Antibody mutations against a SirA-like protein

The target is a SirA-like protein from Gammaproteobacteria: MIIAKTIDAKGLSCPLPLLKAKQGLHQIDAGECVEVLATDAGSVRDFHAFVALTAHVMVEFLEHQDHYRYVIQKA

The starting antibody Fv, with its heavy chain (HC) and light chain (LC) each numbered sequentially, is: VH: EVQLVESGGGLIQPGGSLRLSCAASGFRFSLYPMSWVRQAPGKGLEWVSVIDIFGNAYYADSVKGRFTISRDNSKNTLYLQMSSLRAEDTAVYYCARTDFIRIEYWGQGTMVTVSS VL: DIQMTQSPFTLSASVGDRVTITCRASQSVSRRLNWYQQKPGKAPKLLIYAVNNLQSGVPSRFSGSESGTDFTLTISSLQPEDFATYYCQQQDLGRITFGQGTKVEIK

Predicted structure:
Amino acid sequence: MIIAKTIDAKGLSCPLPLLKAKQGLHQIDAGECVEVLATDAGSVRDFHAFVALTAHVMVEFLEHQDHYRYVIQKA
Amino acid sequence: EVQLVESGGGLIQPGGSLRLSCAASGFRFSLYPMSWVRQAPGKGLEWVSVIDIFGNAYYADSVKGRFTISRDNSKNTLYLQMSSLRAEDTAVYYCARTDFIRIEYWGQGTMVTVSS
Amino acid sequence: DIQMTQSPFTLSASVGDRVTITCRASQSVSRRLNWYQQKPGKAPKLLIYAVNNLQSGVPSRFSGSESGTDFTLTISSLQPEDFATYYCQQQDLGRITFGQGTKVEIK
């Protein structure tokens, strides 16, 4: 698992964490991952909808005390 | 501390109906998909159903059309309405918290026995 | 549907042994392959998620690996508390499938 890009989206409101994740995914190769850090709980809903509609795979999800961590592998 | 407590199990005749409940606490219930997983006596684990955070429900083929999963986010409660029960539905039913990747937390289970 | 076939069905080992349990998927599962431990009369417990990630609080003697559609759970030095049944599980496209289980019996 290679994290090719880390996106710090803490403090940003929906839909910005997802939009930045999409931009990051376009910039990397298939099989590589984007890491996204977010604080807005609405990001959980956005990422559920996103992975349901795409071939990309969520390979890590953690709810920390003060943020969420997502790792998405490009299909 | 994540807690999941199932209730509503019991003895029921074939063809009958039963409603299971799962009381959840210690996490933001509305942010997680929730599943029912069952285990017949002496047998392995069998997934039954999942309801996602949008309320969309998915079912194993063995229960489709007979079971309905639902959730009430205001009460932090997951439900399983079972109808047209058969002997092969006899099992311990676990409530489980699911996410994108895994089933991370499980309840202790409630026993459903379908027998004449 | 994706089928998960575990082997062996039953395994006997001594304390300190290295134990391996294999799970074969009938098709690719995109690394969403998890391992659970279940002791008699208890609910299952997550051990390893996404092939090789150790769940918080799980001892480091547990590890996971993959090769193609074959997945392996390893216990590097079996302890008395590791007597249990182990299940692999995949999670794909709203579907969840468990392997049939491997019972580990300690001496």
């Amino acid at each position: 698992m290679i994290i090719a890009k880390t996106i710090d989206a803490k403090g940003l409101s929906c839909p910005l964490p997802l939009l930045k994740a999409k931009q990051g995914l376009h910039q990397i190769d298939a099989g590589e991952c984007v890491e996204v850090l977010a604080t807005d709980a609405g990001s959980v809903r956005d990422f559920h909808a996103f992975v349901a509609l795409t071939a990309h795979v969520m390979v890590e999800f953690l709810e920390h005390q003060d943020h969420y961590r997502y790792v998405i592998q490009k299909a | 501390e994540v807690q999941l407590v199932e209730s509503g199990g019991g003895l029921i005749q074939p063809g009958g109906s039963l409603r299971l409940s799962c009381a959840a606490s210690g996490f933001r219930f509305s942010l997680y998909p929730m599943s029912w997983v069952r285990q017949a006596p002496g047998k392995g684990l069998e997934w039954v159903s999942v309801i996602d955070i949008f309320g969309n429900a998915y079912y194993a083929d063995s229960v489709k059309g007979r079971f309905t999963i639902s959730r009430d986010n205001s009460k932090n409660t997951l439900y399983l309405q079972m109808s047209s029960l058969r002997a092969e539905d006899t099992a311990v039913y676990y409530c489980a918290r699911t996410d994108f990747i895994r089933i991370e937390y499980w309840g202790q289970g409630t026993m459903v026995t379908v027998s004449s | 549907d994706i089928q998960m076939t575990q082997s062996p069905f039953t395994l006997s080992a001594s304390v300190g042994d290295r134990v391996t349990i294999t799970c074969r998927a009938s098709q690719s599962v995109s690394r969403r392959l998890n391992w659970y431990q279940q002791k008699p009369g208890k609910a299952p417990k997550l051990l390893i998620y996404a092939v090789n990630n150790l769940q918080s609080g799980v001892p480091s003697r547990f590890s996971g690996s993959e090769s193609g559609t074959d997945f392996t759970l390893t216990i590097s030095s079996l302890q008395p508390e590791d007597f249990a049944t182990y299940y692999c599980q995949q999670q794909d496209l709203g579907r969840i499938t468990f392997g049939q289980g491997t019972k580990v019996e300690i001496k």

All structures and binding effects described here are computed, and none is measured.

1. What does LC Q91K do in CDR-L3, where the glutamine has no lasting contact with the target? The variant ranks about level with the start, which remains the baseline. The lysine makes no lasting contact either, so its charge probably finds no partner.

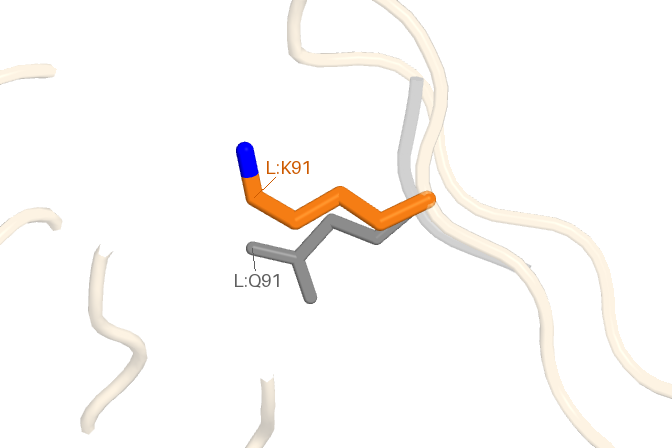
LC Q91K, with no target residue near enough to draw; close-ups show old side chains in gray, new ones in orange and target residues in blue. Each close-up shows one of several predicted models, with close polar atoms joined by dashes; the discussion ignores those that don't recur across predictions.

2. How does HC L31I+P33I+D99N fare? In CDR-H1, L31 and P33 rest against V44 and H48 of the target's helix, while D99 in CDR-H3 touches target F61. The modelled interface improves, and this becomes the baseline. I31 adds contact with F61, I33 stays against H48, and N99 hydrogen-bonds to the F61 backbone. Elsewhere, HC R28 gains a salt bridge to target E63 as HC Y32 loses its bond there. A neutral amide may suit this acidic target strand better than a carboxylate, though no mutation is isolated.

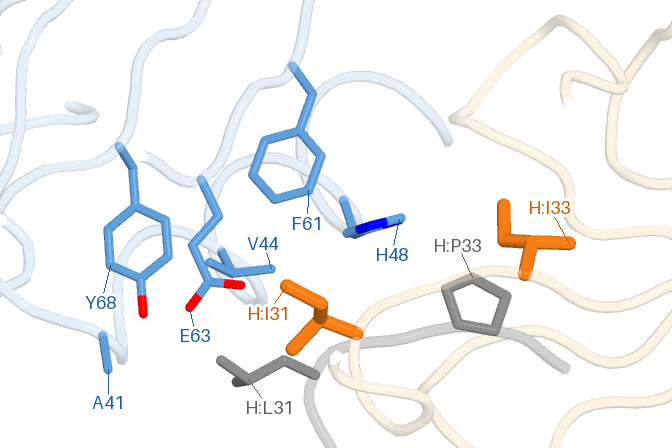
HC L31I and P33I beside target V44, H48, F61 and E63.

3. What follows from HC R28T, when this CDR-H1 arginine forms a salt bridge with target E63 and a hydrogen bond with target Y68? The variant outperforms the baseline in silico and replaces it. Threonine keeps only a hydrogen bond to E63, so the contacts do not explain the gain. Perhaps a short polar side chain is cheaper to hold in place than a flexible arginine.

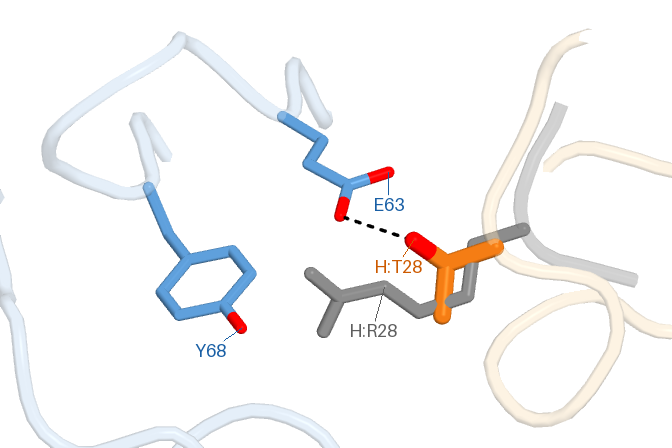
HC R28T beside target E63 and Y68.

4. Now take LC R31Y in CDR-L1: what happens when the arginine that touches and hydrogen-bonds to target Q73 becomes aromatic? Predicted affinity is essentially unchanged, and the baseline stays. Tyrosine makes no persistent contact, and neighboring LC R32 loses its bonds to the backbone of target T54 and H56. The Q73 contact appears to contribute little.

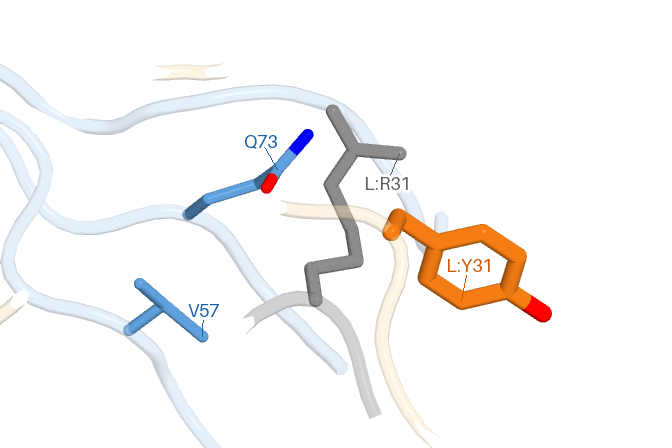
LC R31Y beside target V57 and Q73.

5. And LC R31K, which keeps the positive charge in place of that same Q73-binding arginine? It too ranks about even, leaving the baseline in place. Lysine only grazes target V57 and Q73, and LC R32 loses its bond to target T54. Position 31 looks tolerant.

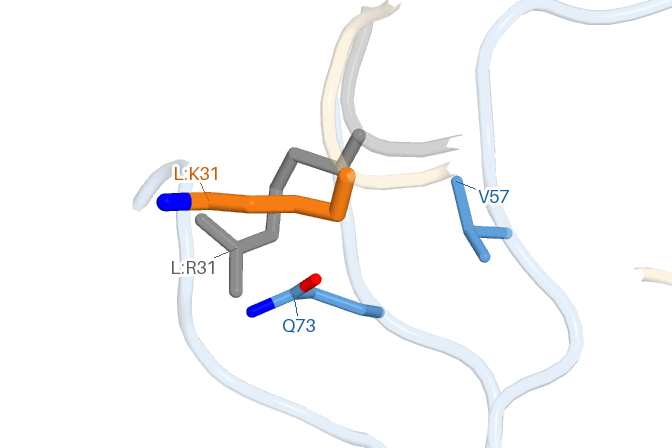
LC R31K beside target V57 and Q73.

6. What about HC R102Q+LC R31K? HC R102, in CDR-H3, forms a salt bridge with target E60 and bonds to the backbone of target V59, while LC R31 meets Q73. The modelled interface deteriorates sharply, and the pair is dropped. Q102 merely brushes V59, K31 brushes Q73, and HC F100 loses contact with target V51. Since R31K alone makes little difference, R102Q is the likely cause: glutamine is shorter and has no charge to pair with E60.

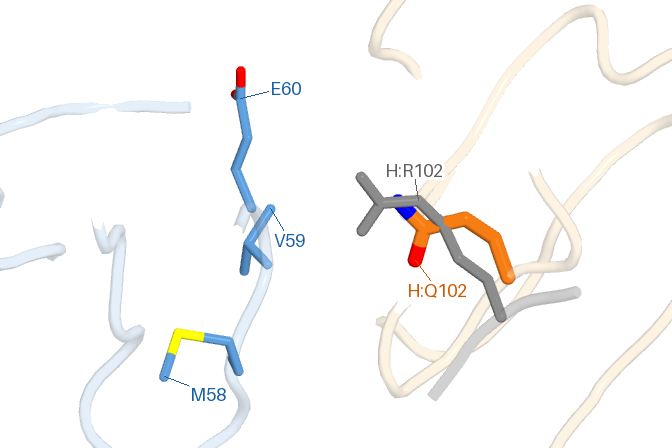
HC R102Q beside target M58, V59 and E60.

7. How does HC I31L+N99D compare, restoring two starting residues? I31 lies against target V44 and F61, and N99 touches F61 and bonds to its backbone. The variant ranks far lower and is set aside. L31 keeps both partners, but D99 disengages, HC F100 loses F61, and HC R102 loses its bond to target V59. Position 99 is the stronger suspect, since aspartate cannot donate a hydrogen bond and brings negative charge near target E60, but the mutations are not separated.

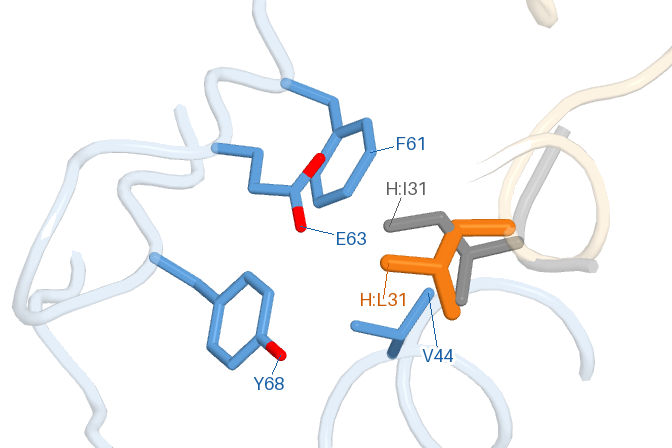
HC I31L beside target V44, F61, E63 and Y68.

8. What comes of HC F54S+I101L+LC R32L? HC F54, in CDR-H2, covers target R45, H48 and A49. HC I101 and LC R32 touch target V57, and R32 also bonds to the backbone of the target loop at T54 and H56. The variant badly underperforms in silico and is not kept. It has no reliably predicted binding position, so new contacts cannot be read. Losing both an aromatic ring and a hydrogen-bond donor could plausibly loosen separate parts of the interface.

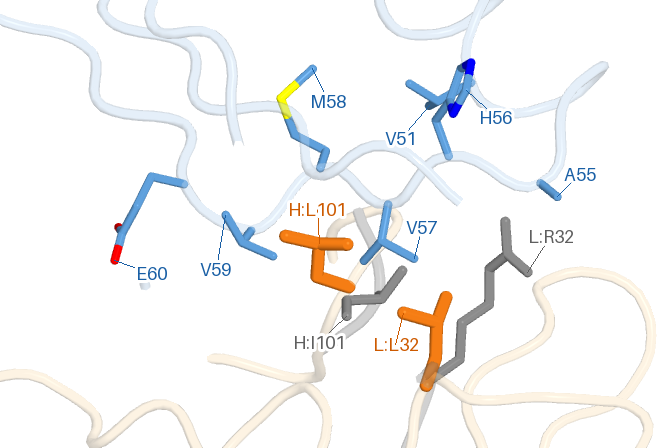
LC R32L and HC I101L laid onto the baseline's pose, near target V51 and A55 through E60.

9. Consider HC I103L+LC D92Q, in CDR-H3 and CDR-L3: what happens when neither original residue has a sustained target contact? Predicted affinity is higher, and both mutations join the baseline. The new residues also stay off the target, and HC I101 loses its contact with target V57, so the contacts offer no explanation. Altered loop shape or the removal of a negative charge might contribute.

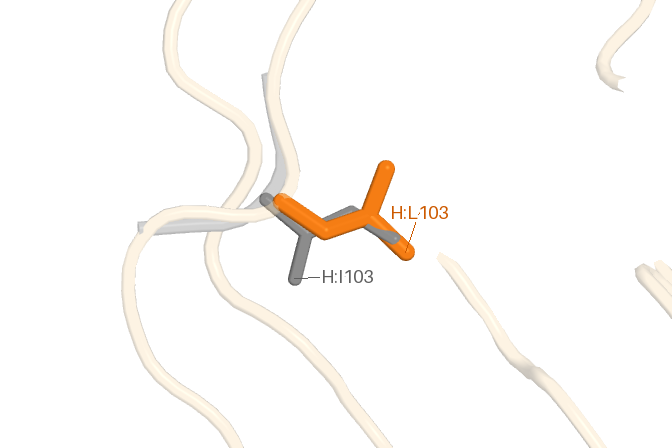
HC I103L, with no target residue near enough to draw.

10. Where does HC I33V+N99F lead, given that I33 leans on target H48 and N99 bonds to the backbone of target F61? It ranks much worse, so the baseline stands. The prediction settles on no dependable arrangement of the complex. Phenylalanine lacks the amide for that bond and may crowd the site, while valine may offer H48 less surface.

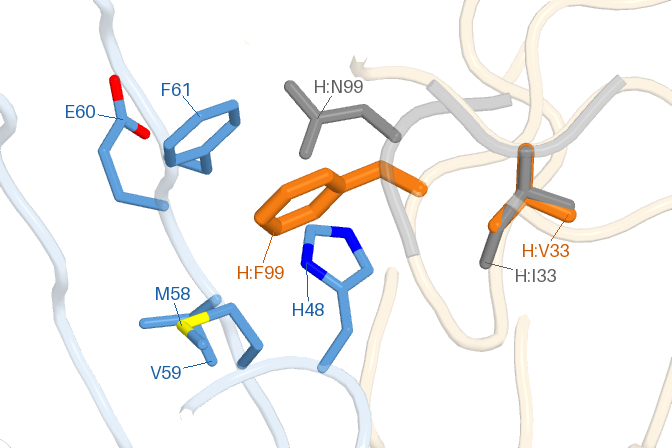
HC N99F and I33V beside target H48 and M58 through F61.

11. What is the effect of HC I53L+F100Y? I53, in CDR-H2, sits against target V44, R45 and H48, and F100 lies among target H48, V51, M58 and F61. Predicted affinity is far lower, and neither mutation is retained. L53 keeps H48 but loses V44 and meets R45 through a backbone hydrogen bond, while Y100 loses V51. A new bond from HC D52 to H48 does not compensate. The added hydroxyl may suit this largely nonpolar patch poorly, or leucine's different branching may spoil the fit to the helix.

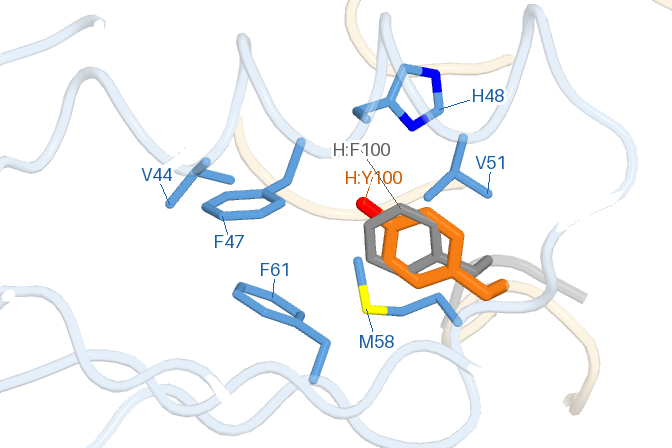
HC F100Y beside target V44, F47, H48, V51, M58 and F61.

12. How does HC N99W+LC Y49D turn out? HC N99 holds the backbone of target F61, and the framework residue LC Y49 lies along target V59 and E60, hydrogen-bonding to the latter. The variant ranks far below the baseline and is discarded. Its placement on the target is too uncertain to assign contacts. Tryptophan may be too bulky here, and aspartate would set a negative charge beside E60.

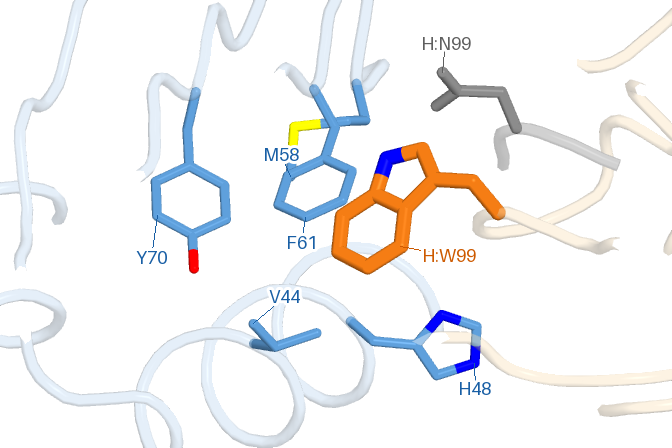
HC N99W beside target V44, H48, M58, F61 and Y70.

13. What happens with HC Y32R+F54D+LC R32S? HC Y32 touches target F61, HC F54 covers target R45, H48 and A49, and LC R32 touches target V57 while bonding to the backbone of T54, A55 and H56. The modelled interface deteriorates greatly, and the baseline holds. HC R32 stays against F61 and bonds to its backbone, and D54 forms a salt bridge with R45, but LC S32 loses hold of the target. The new polar contacts apparently cannot replace the lost packing and loop bonds.

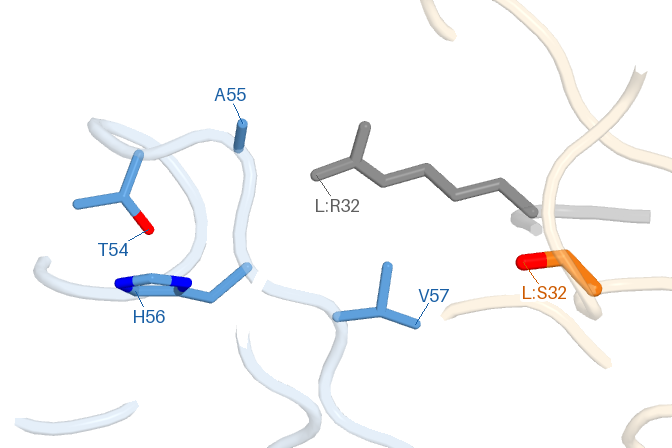
LC R32S beside target T54, A55, H56 and V57.

14. How does LC R31K behave on the current baseline, where the arginine still hydrogen-bonds to target Q73? The ranking hardly moves, and the mutation is not adopted. Lysine touches Q73 without the bond, HC I101 regains target V57, and LC R32 loses target T54. Again the position appears permissive.

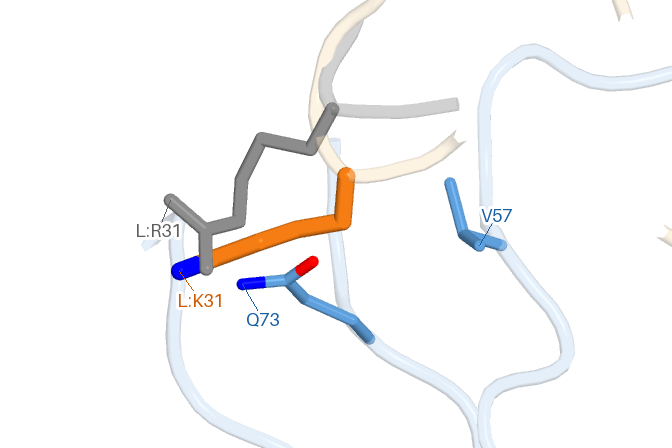
LC R31K beside target V57 and Q73.

15. What of HC Y32G+I53L+LC R32K? HC Y32 meets target F61, HC I53 meets the target helix, and LC R32 binds the T54 to H56 loop and V57. It underperforms by a wide margin in silico and is left behind. G32 loses F61, L53 again loses V44 while gaining a backbone bond to R45, and K32 keeps only V57. Lysine probably cannot reproduce arginine's spread of hydrogen-bond donors, though any of the mutations could be responsible.

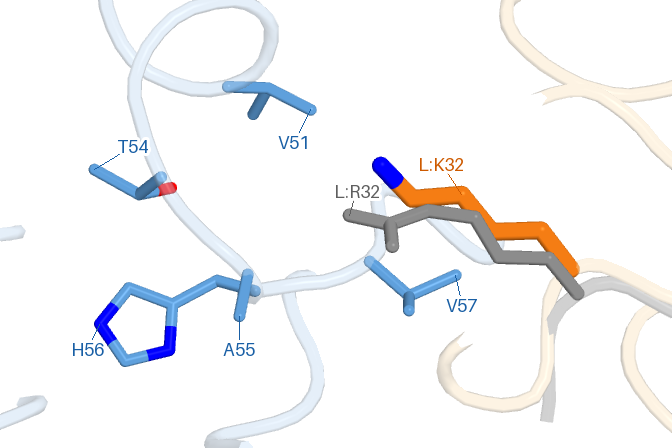
LC R32K beside target V51 and T54 through V57.

16. How does HC Y32Q+I53E rank, with Y32 against target F61 and I53 against target V44, R45 and H48? Far worse, and the baseline is unchanged. No trustworthy binding mode emerges. Both mutations put polar groups where a ring or hydrocarbon meets the target, and any attraction between E53 and R45 seems insufficient.

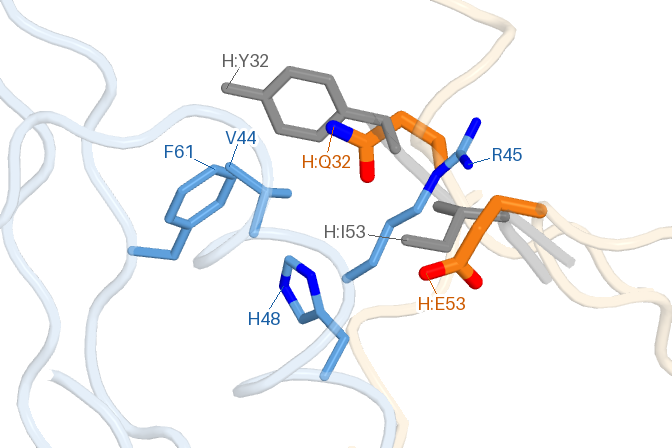
HC I53E and Y32Q beside target V44, R45, H48 and F61.

The best design comes from trial 9 and carries HC R28T+L31I+P33I+D99N+I103L+LC D92Q. It ranks far higher than the start, with a confidently predicted interface: VH: EVQLVESGGGLIQPGGSLRLSCAASGFTFSIYIMSWVRQAPGKGLEWVSVIDIFGNAYYADSVKGRFTISRDNSKNTLYLQMSSLRAEDTAVYYCARTNFIRLEYWGQGTMVTVSS VL: DIQMTQSPFTLSASVGDRVTITCRASQSVSRRLNWYQQKPGKAPKLLIYAVNNLQSGVPSRFSGSESGTDFTLTISSLQPEDFATYYCQQQQLGRITFGQGTKVEIK

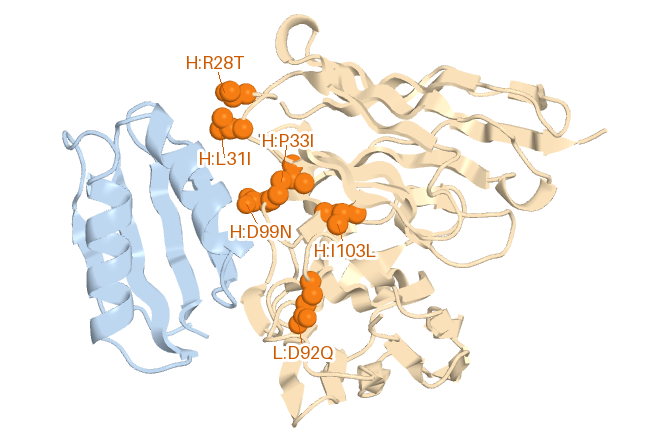
The final complex, with the target pale blue, the binder pale orange and side chains that differ from the start as orange spheres.

What does this target want from a binder? The predictions favor nonpolar cover for its helix at V44, R45, H48, A49 and V51 and for nearby M58 and F61, supplied by isoleucines at HC 31, 33 and 53 and aromatic rings at HC 32, 54 and 100. Along the target strand from V59 to E63, they favor hydrogen-bond donors: a compact, neutral asparagine at HC 99, arginine at HC 102, threonine at HC 28 and tyrosine at LC 49. Arginine at LC 32 suits the backbone of the target's T54 to H56 loop, whereas LC 31 and 91 tolerate the mutations tried.

The predictions disfavor losing the charge at HC 102, placing acidic or bulky residues at HC 99, shortening LC R32, and trading nonpolar packing for polar contacts. Most of these warnings come from combined mutations, so they are less certain for any single position.